The target is an SRPBCC family protein from Rhodovulum.

Target sequence: MILSCQEDISAPIEQVFARLTDFARFERAIETRGGDVARHEGAPEGPGPGLAWTIRLHFHGAHREIEAELTDYAPPSALRLGAASSGLGAEGIVELAALAEGLTRLSVAIDLGPRTLGGRVLMQTLKLARGKLAEEMEAGLARLARRIEAEAAG

Starting binder: SEEEEEDDEESEEEVLERRLRRLRRQRNQLKKLYRQYKKEWKEAKKNGDPKVKEYEEILKYLKQQIKVYDREIKEVERELRRLR

Computed backbone of the complex, before any changes:
Amino acid sequence: MILSCQEDISAPIEQVFARLTDFARFERAIETRGGDVARHEGAPEGPGPGLAWTIRLHFHGAHREIEAELTDYAPPSALRLGAASSGLGAEGIVELAALAEGLTRLSVAIDLGPRTLGGRVLMQTLKLARGKLAEEMEAGLARLARRIEAEAAG
Amino acid sequence: SEEEEEDDEESEEEVLERRLRRLRRQRNQLKKLYRQYKKEWKEAKKNGDPKVKEYEEILKYLKQQIKVYDREIKEVERELRRLR
């Protein structure tokens, strides 16, 4: 199952990319929402392949433990993440394109697939909620885009 | 004009009715999945398949999801009664 969305952001591509890779901010946001996040030890000190997290949160009727890893890092335009949880695997792709000076297109895609029998059932139930998941992803991306623009303006 | 207004500004009742139809459809799809996995569970139990416990957990999860949809459906039905 593939979920994707995009936003046009009134900010320079390097500034957008720097904000998207400020992983400490995302880690704090998860904890503010009642989740837990732990960055794996032995990871590179800077952003790059090998950064990894264990995330615990409530999602779709259950508490989930997610193992996530940054698998590709190409500043200022792209990064990839891999994740696994509850018999599902996911690949996330983030791409930036400079449409003009100070105007950046952010594209996000998540490809979810089952890895176990339980994951197949979970996937089938997620497909029933696909519209809601897409709306939440779109709303979250839009909020992030507005925050980036506000920071760039000022 | 009146139909154009209803199309442009869907009434609260129309929004709830559309949501109710969607919720009922989704619950029925979950019930279909439950029946499919119940059949697989019965066959696994008959054949001594070690996956019997996995199927039991799947059935438990699906029953929980059906209950979630049943609750939402009842809430929407109650809200529709309040509007009428």

All structures and changes in binding described here were computed, not measured.

Taken as a pair, Leu33Ala + Ile58Val appeared to disfavor predicted binding. In the starting design, the first baseline, binder Leu33 (helix 1) lay against target Gln124, and Ile58 (helix 2) against target Leu117 and Val121. Both mutations shortened hydrophobic side chains, perhaps loosening the fit, and the candidate could not be placed reliably.

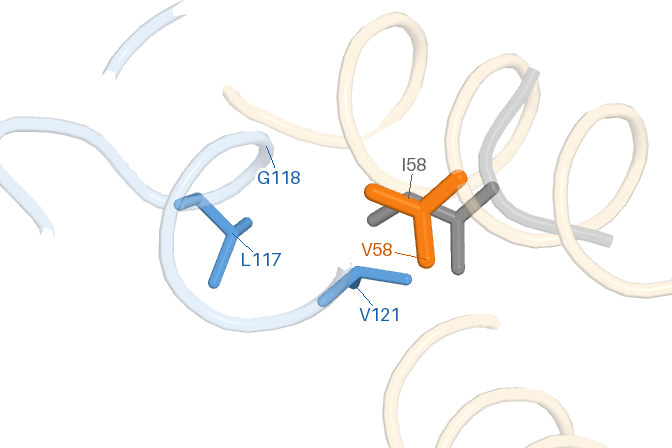
Ile58Val beside target Leu117, Gly118 and Val121, with the old side chain gray, the new one orange and target residues blue. The close-ups each come from a single predicted structure, whose polar contacts are dashed; the description keeps to bonds found in a majority of the models.

The Tyr61Met mutant was expected to bind less avidly than the baseline. Tyr61, on binder helix 2, had both rested on target Thr125 and hydrogen-bonded to it. Methionine offers neither ring nor hydroxyl, which may explain why no dependable pose emerged.

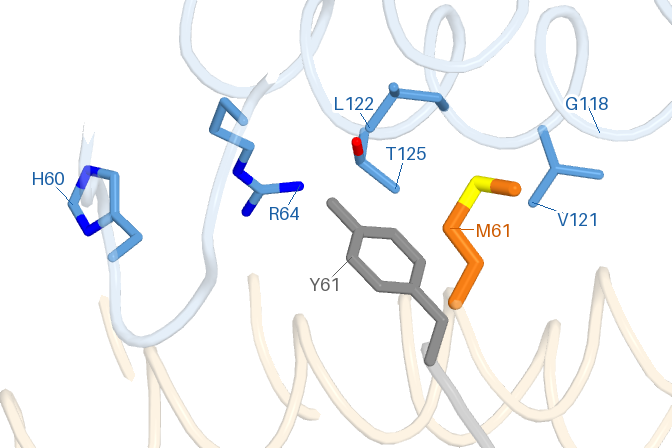
Tyr61Met with target Arg64, Val121, Leu122 and Thr125.

The Leu62Lys + Tyr69Arg variant showed reduced predicted binding. On binder helix 2, Leu62 had covered target Val121, while Tyr69 only grazed target Leu128. A charge beside valine is plausibly costly, but the pose was uncertain and the mutations' effects could not be separated.

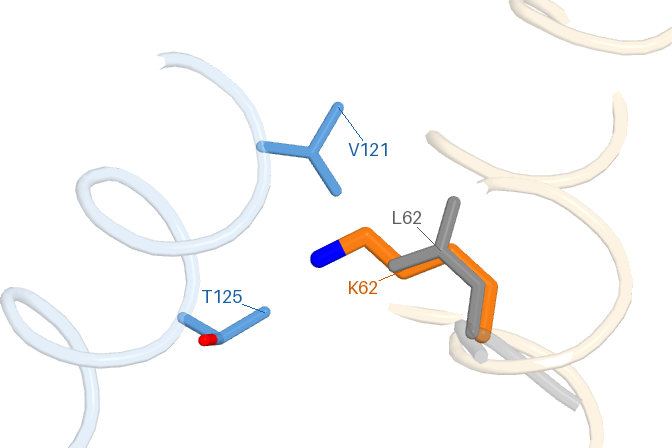
Leu62Lys, overlaid on the earlier pose, with target Val121 and Thr125.

Together, Gln29Lys + Leu30Phe appeared to weaken modelled binding. Both original residues, on binder helix 1, had leaned on target Leu128. The added charge or the bulkier ring might have disturbed that contact, though the complex was too uncertain to say.

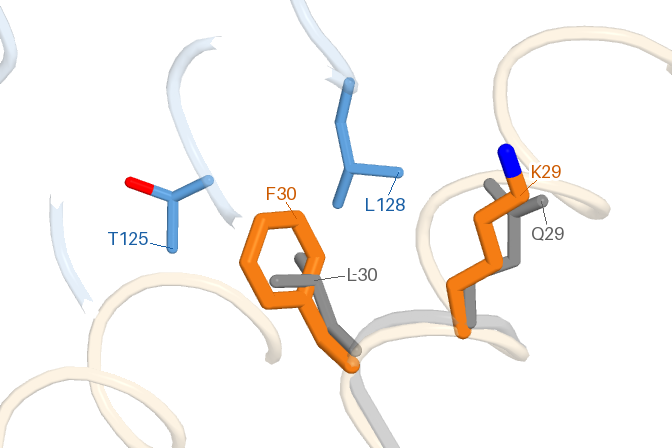
Gln29Lys + Leu30Phe, overlaid on the earlier pose, with target Thr125 and Leu128.

The Leu62Tyr mutant was predicted to bind less tightly than the baseline. Its position on the target was unresolved. Binder Leu62's contact with target Val121 may suit a compact aliphatic side chain better than a large ring with a polar tip.

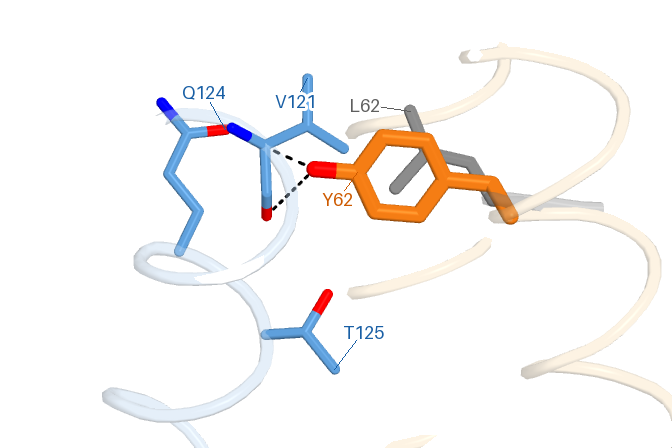
Leu62Tyr with target Val121, Gln124 and Thr125.

The Glu54Asp + Tyr61Met variant showed lower computed binding, with no trustworthy pose. Glu54, on binder helix 2, had touched target Leu117, and aspartate has less reach. Since Tyr61Met had already lost ground alone, this revealed little about position 54.

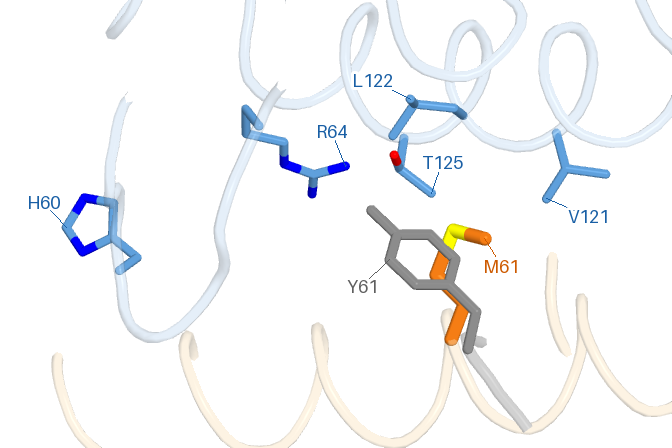
Tyr61Met with target His60, Arg64, Leu122 and Thr125.

Taken on its own, Tyr37Phe appeared to disfavor predicted binding. Tyr37, on binder helix 1, had sat against target Val121 and hydrogen-bonded to target Gln124. Removing just the hydroxyl left the placement uncertain, suggesting that this group mattered in the starting design.

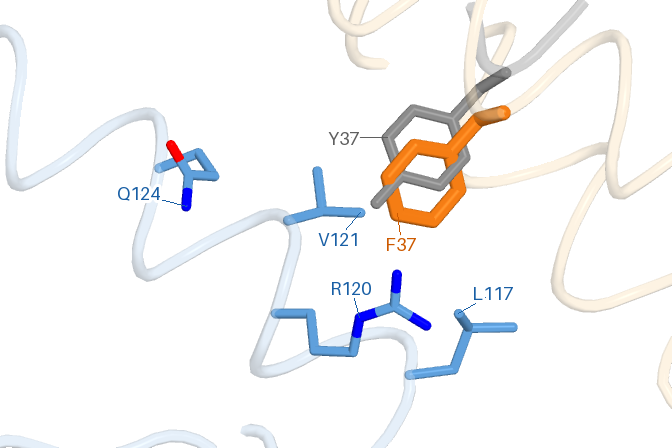
Tyr37Phe with target Leu117, Val121 and Gln124.

The Tyr61Gln + Leu62Phe mutant was expected to hold the target less well than the baseline. It replaced the binder's ring at target Thr125 and enlarged its side chain at target Val121. Either mutation could explain the lack of a credible pose.

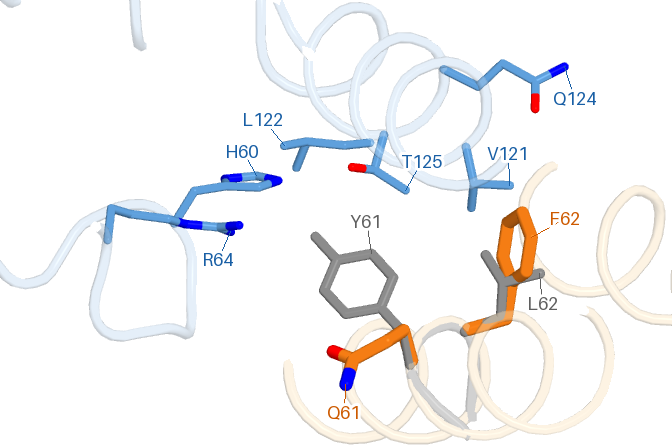
Tyr61Gln + Leu62Phe, overlaid on the earlier pose, with target Val121 and Thr125.

The Tyr37His variant showed reduced predicted binding and no settled placement. Histidine can hydrogen-bond but is shorter than tyrosine. With phenylalanine also faring worse, binder position 37 seemed to need both a long ring and a polar tip to span target Val121 and Gln124.

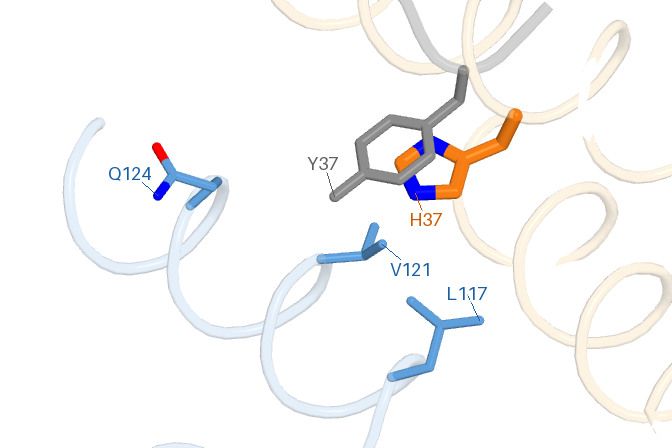
Tyr37His with target Leu117, Val121 and Gln124.

In combination, Leu33Arg + Tyr37Phe appeared to impair modelled binding. Both original binder residues had met target Gln124, and the candidate's pose was unreliable. Tyr37Phe was unfavorable by itself, so the arginine's share remained unknown.

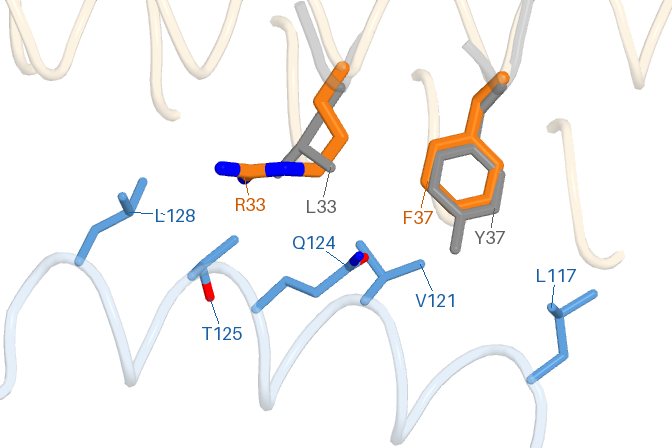
Leu33Arg + Tyr37Phe, overlaid on the earlier pose, with target Val121, Gln124 and Leu128.

The Gln29Glu + Val68Tyr mutant was predicted to bind far more avidly than the baseline, and replaced it. Binder Glu29 kept the contact with target Leu128. On binder helix 2, Val68 had made no consistent contact, whereas Tyr68 reached the target's loop at His60 and Gly61.

Nearby, binder Gln65 gained a hydrogen bond to the target's His60 backbone, while binder Tyr61 gained one to Arg64, on a target strand, and a contact with target Leu122. The larger ring plausibly anchored the binder on a second patch, although neither mutation was tested alone.

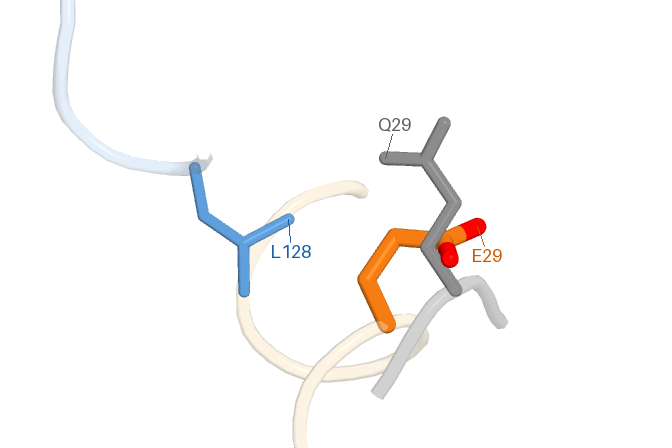
Gln29Glu beside target Leu128.

The Leu33Met variant showed improved predicted binding and became the baseline. Like leucine, binder Met33 lay against target Gln124, and its flexible, unbranched chain may have fitted better, though the contacts did not explain the gain. Binder Tyr37 lost its hydrogen bond to Gln124, so that bond was apparently dispensable in this background.

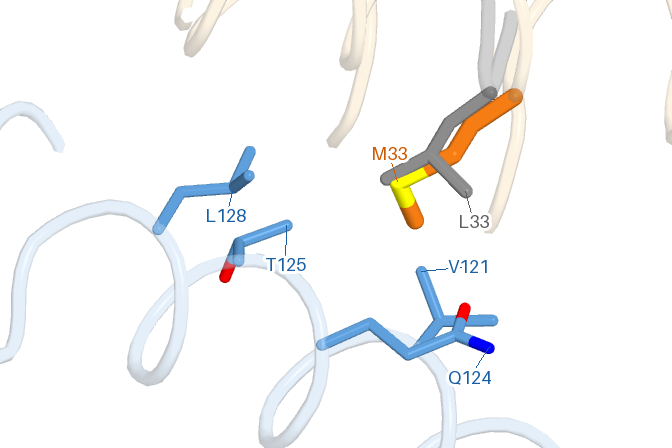
Leu33Met with target Val121, Gln124, Thr125 and Leu128.

Taken together, Arg25Tyr + Leu30Val appeared to favor predicted binding, and both were carried forward. Position 25, on binder helix 1, had no lasting target contact with either residue. Binder Leu30 had by then been touching target Thr125 and Leu128, whereas Val30 only brushed Leu128. Binder Met33 now reached Thr125, perhaps using the freed room, but the credit could not be assigned to one mutation.

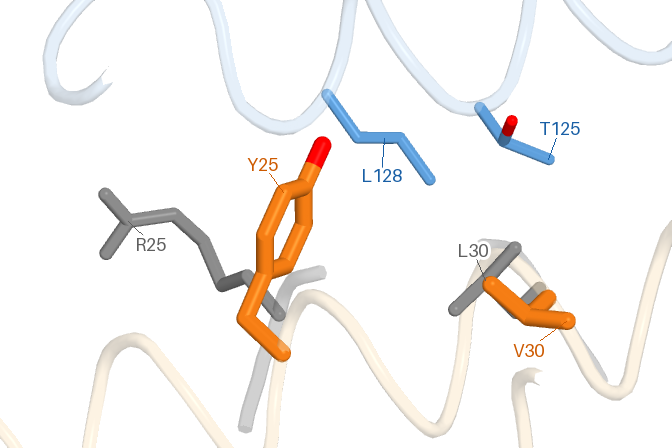
Arg25Tyr + Leu30Val with target Thr125 and Leu128.

The Gln26Tyr + Glu29Tyr mutant was expected to bind far less avidly than the baseline. On binder helix 1, Tyr26 kept glutamine's hydrogen bond to the backbone of target Leu128, and both new rings pressed against that leucine. However, binder Tyr61 lost its bond to target Arg64, and binder Tyr68 its contact with target His60. Bulk at one edge of the interface may have tilted the binder away from the other.

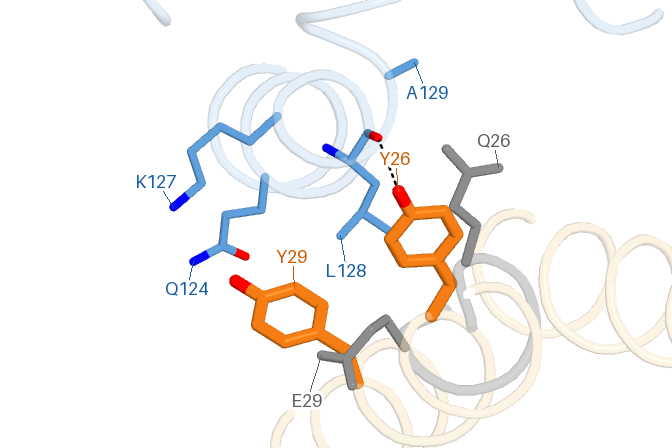
Gln26Tyr + Glu29Tyr with target Gln124, Lys127, Leu128 and Ala129.

The Glu40Leu + Tyr69Arg variant showed stronger computed binding and became the baseline. Position 40, on binder helix 1, made no regular target contact before or after. Binder Tyr69 had none by this stage, and Arg69 only skimmed target Thr125. New contacts formed elsewhere: binder Gln26, Tyr37 and Tyr61 met target Leu128, Leu117 and Val121, respectively. This suggested an indirect improvement in seating. Tyr69Arg had earlier lost ground alongside Leu62Lys, a reminder that a pair's outcome need not describe each member.

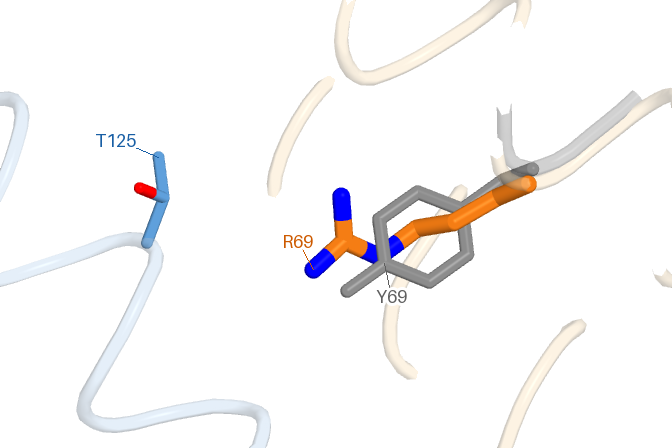
Tyr69Arg beside target Thr125.

As a pair, Tyr61Phe + Arg69Asn appeared to disfavor predicted binding strongly, leaving no reliable pose. Binder Tyr61 had contacted target Ala62, Val121, Leu122 and Thr125 and hydrogen-bonded to Arg64 and Thr125, while binder Arg69 was peripheral. The missing hydroxyl was the likelier cause, consistent with the other replacements of Tyr61, though it was not isolated.

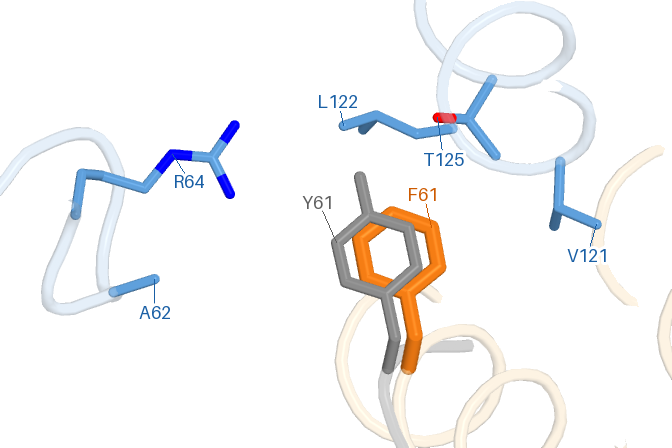
Tyr61Phe with target Ala62, Arg64, Val121, Leu122 and Thr125.

The Arg18Lys + Lys39Gly mutant was predicted to bind about as well as the baseline, which was retained. Both positions lay on binder helix 1, and neither engaged the target consistently before or after mutation.

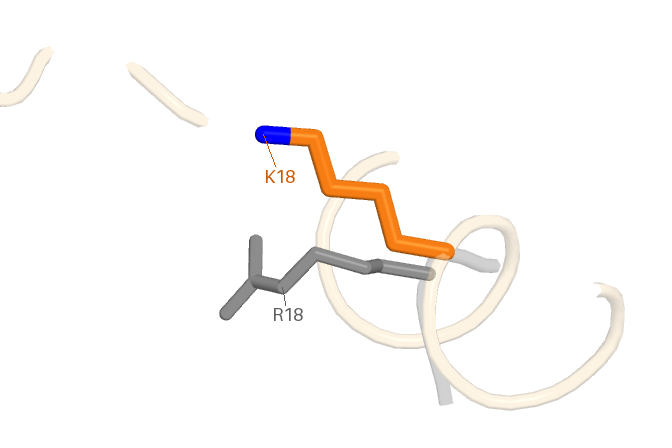
Arg18Lys, with no target residue close enough to be drawn.

The best design carried Arg25Tyr + Gln29Glu + Leu30Val + Leu33Met + Glu40Leu + Val68Tyr + Tyr69Arg. It had a confidently modelled interface and was predicted to bind far better than the starting design.

Final binder: SEEEEEDDEESEEEVLERRLRRLRYQRNEVKKMYRQYKKLWKEAKKNGDPKVKEYEEILKYLKQQIKYRDREIKEVERELRRLR

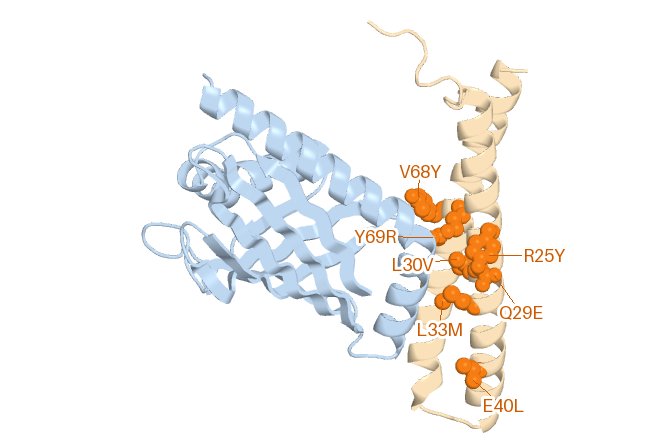
The whole final complex, with the target pale blue, the binder pale orange and side chains that differ from the start as orange spheres.

The predictions favor a binder that covers the target's helical surface from Leu117 to Leu128 while also reaching its His60–Gly61 loop. At the center, they favor tyrosine at binder position 61, whose ring packs between target helix and strand and whose hydroxyl can bond to Arg64 and Thr125. At the loop, the preferred design has a ring at position 68 and Gln65 bonding to the target backbone.

Over target Leu117 and Val121, it keeps binder Tyr37 and the aliphatic Ile58 and Leu62, with Glu54 and Tyr55 flanking Leu117. Flexible methionine suits binder position 33, against target Val121 and Gln124. Around target Leu128, moderate size seems best, as in binder Gln26, Glu29 and Val30.

The predictions argue against replacing binder Tyr37 or Tyr61 and against tyrosine at position 62. On evidence from pairs only, they also discourage charge or phenylalanine at 62, shortening 33 and 58 together, and crowding target Leu128 with aromatic rings.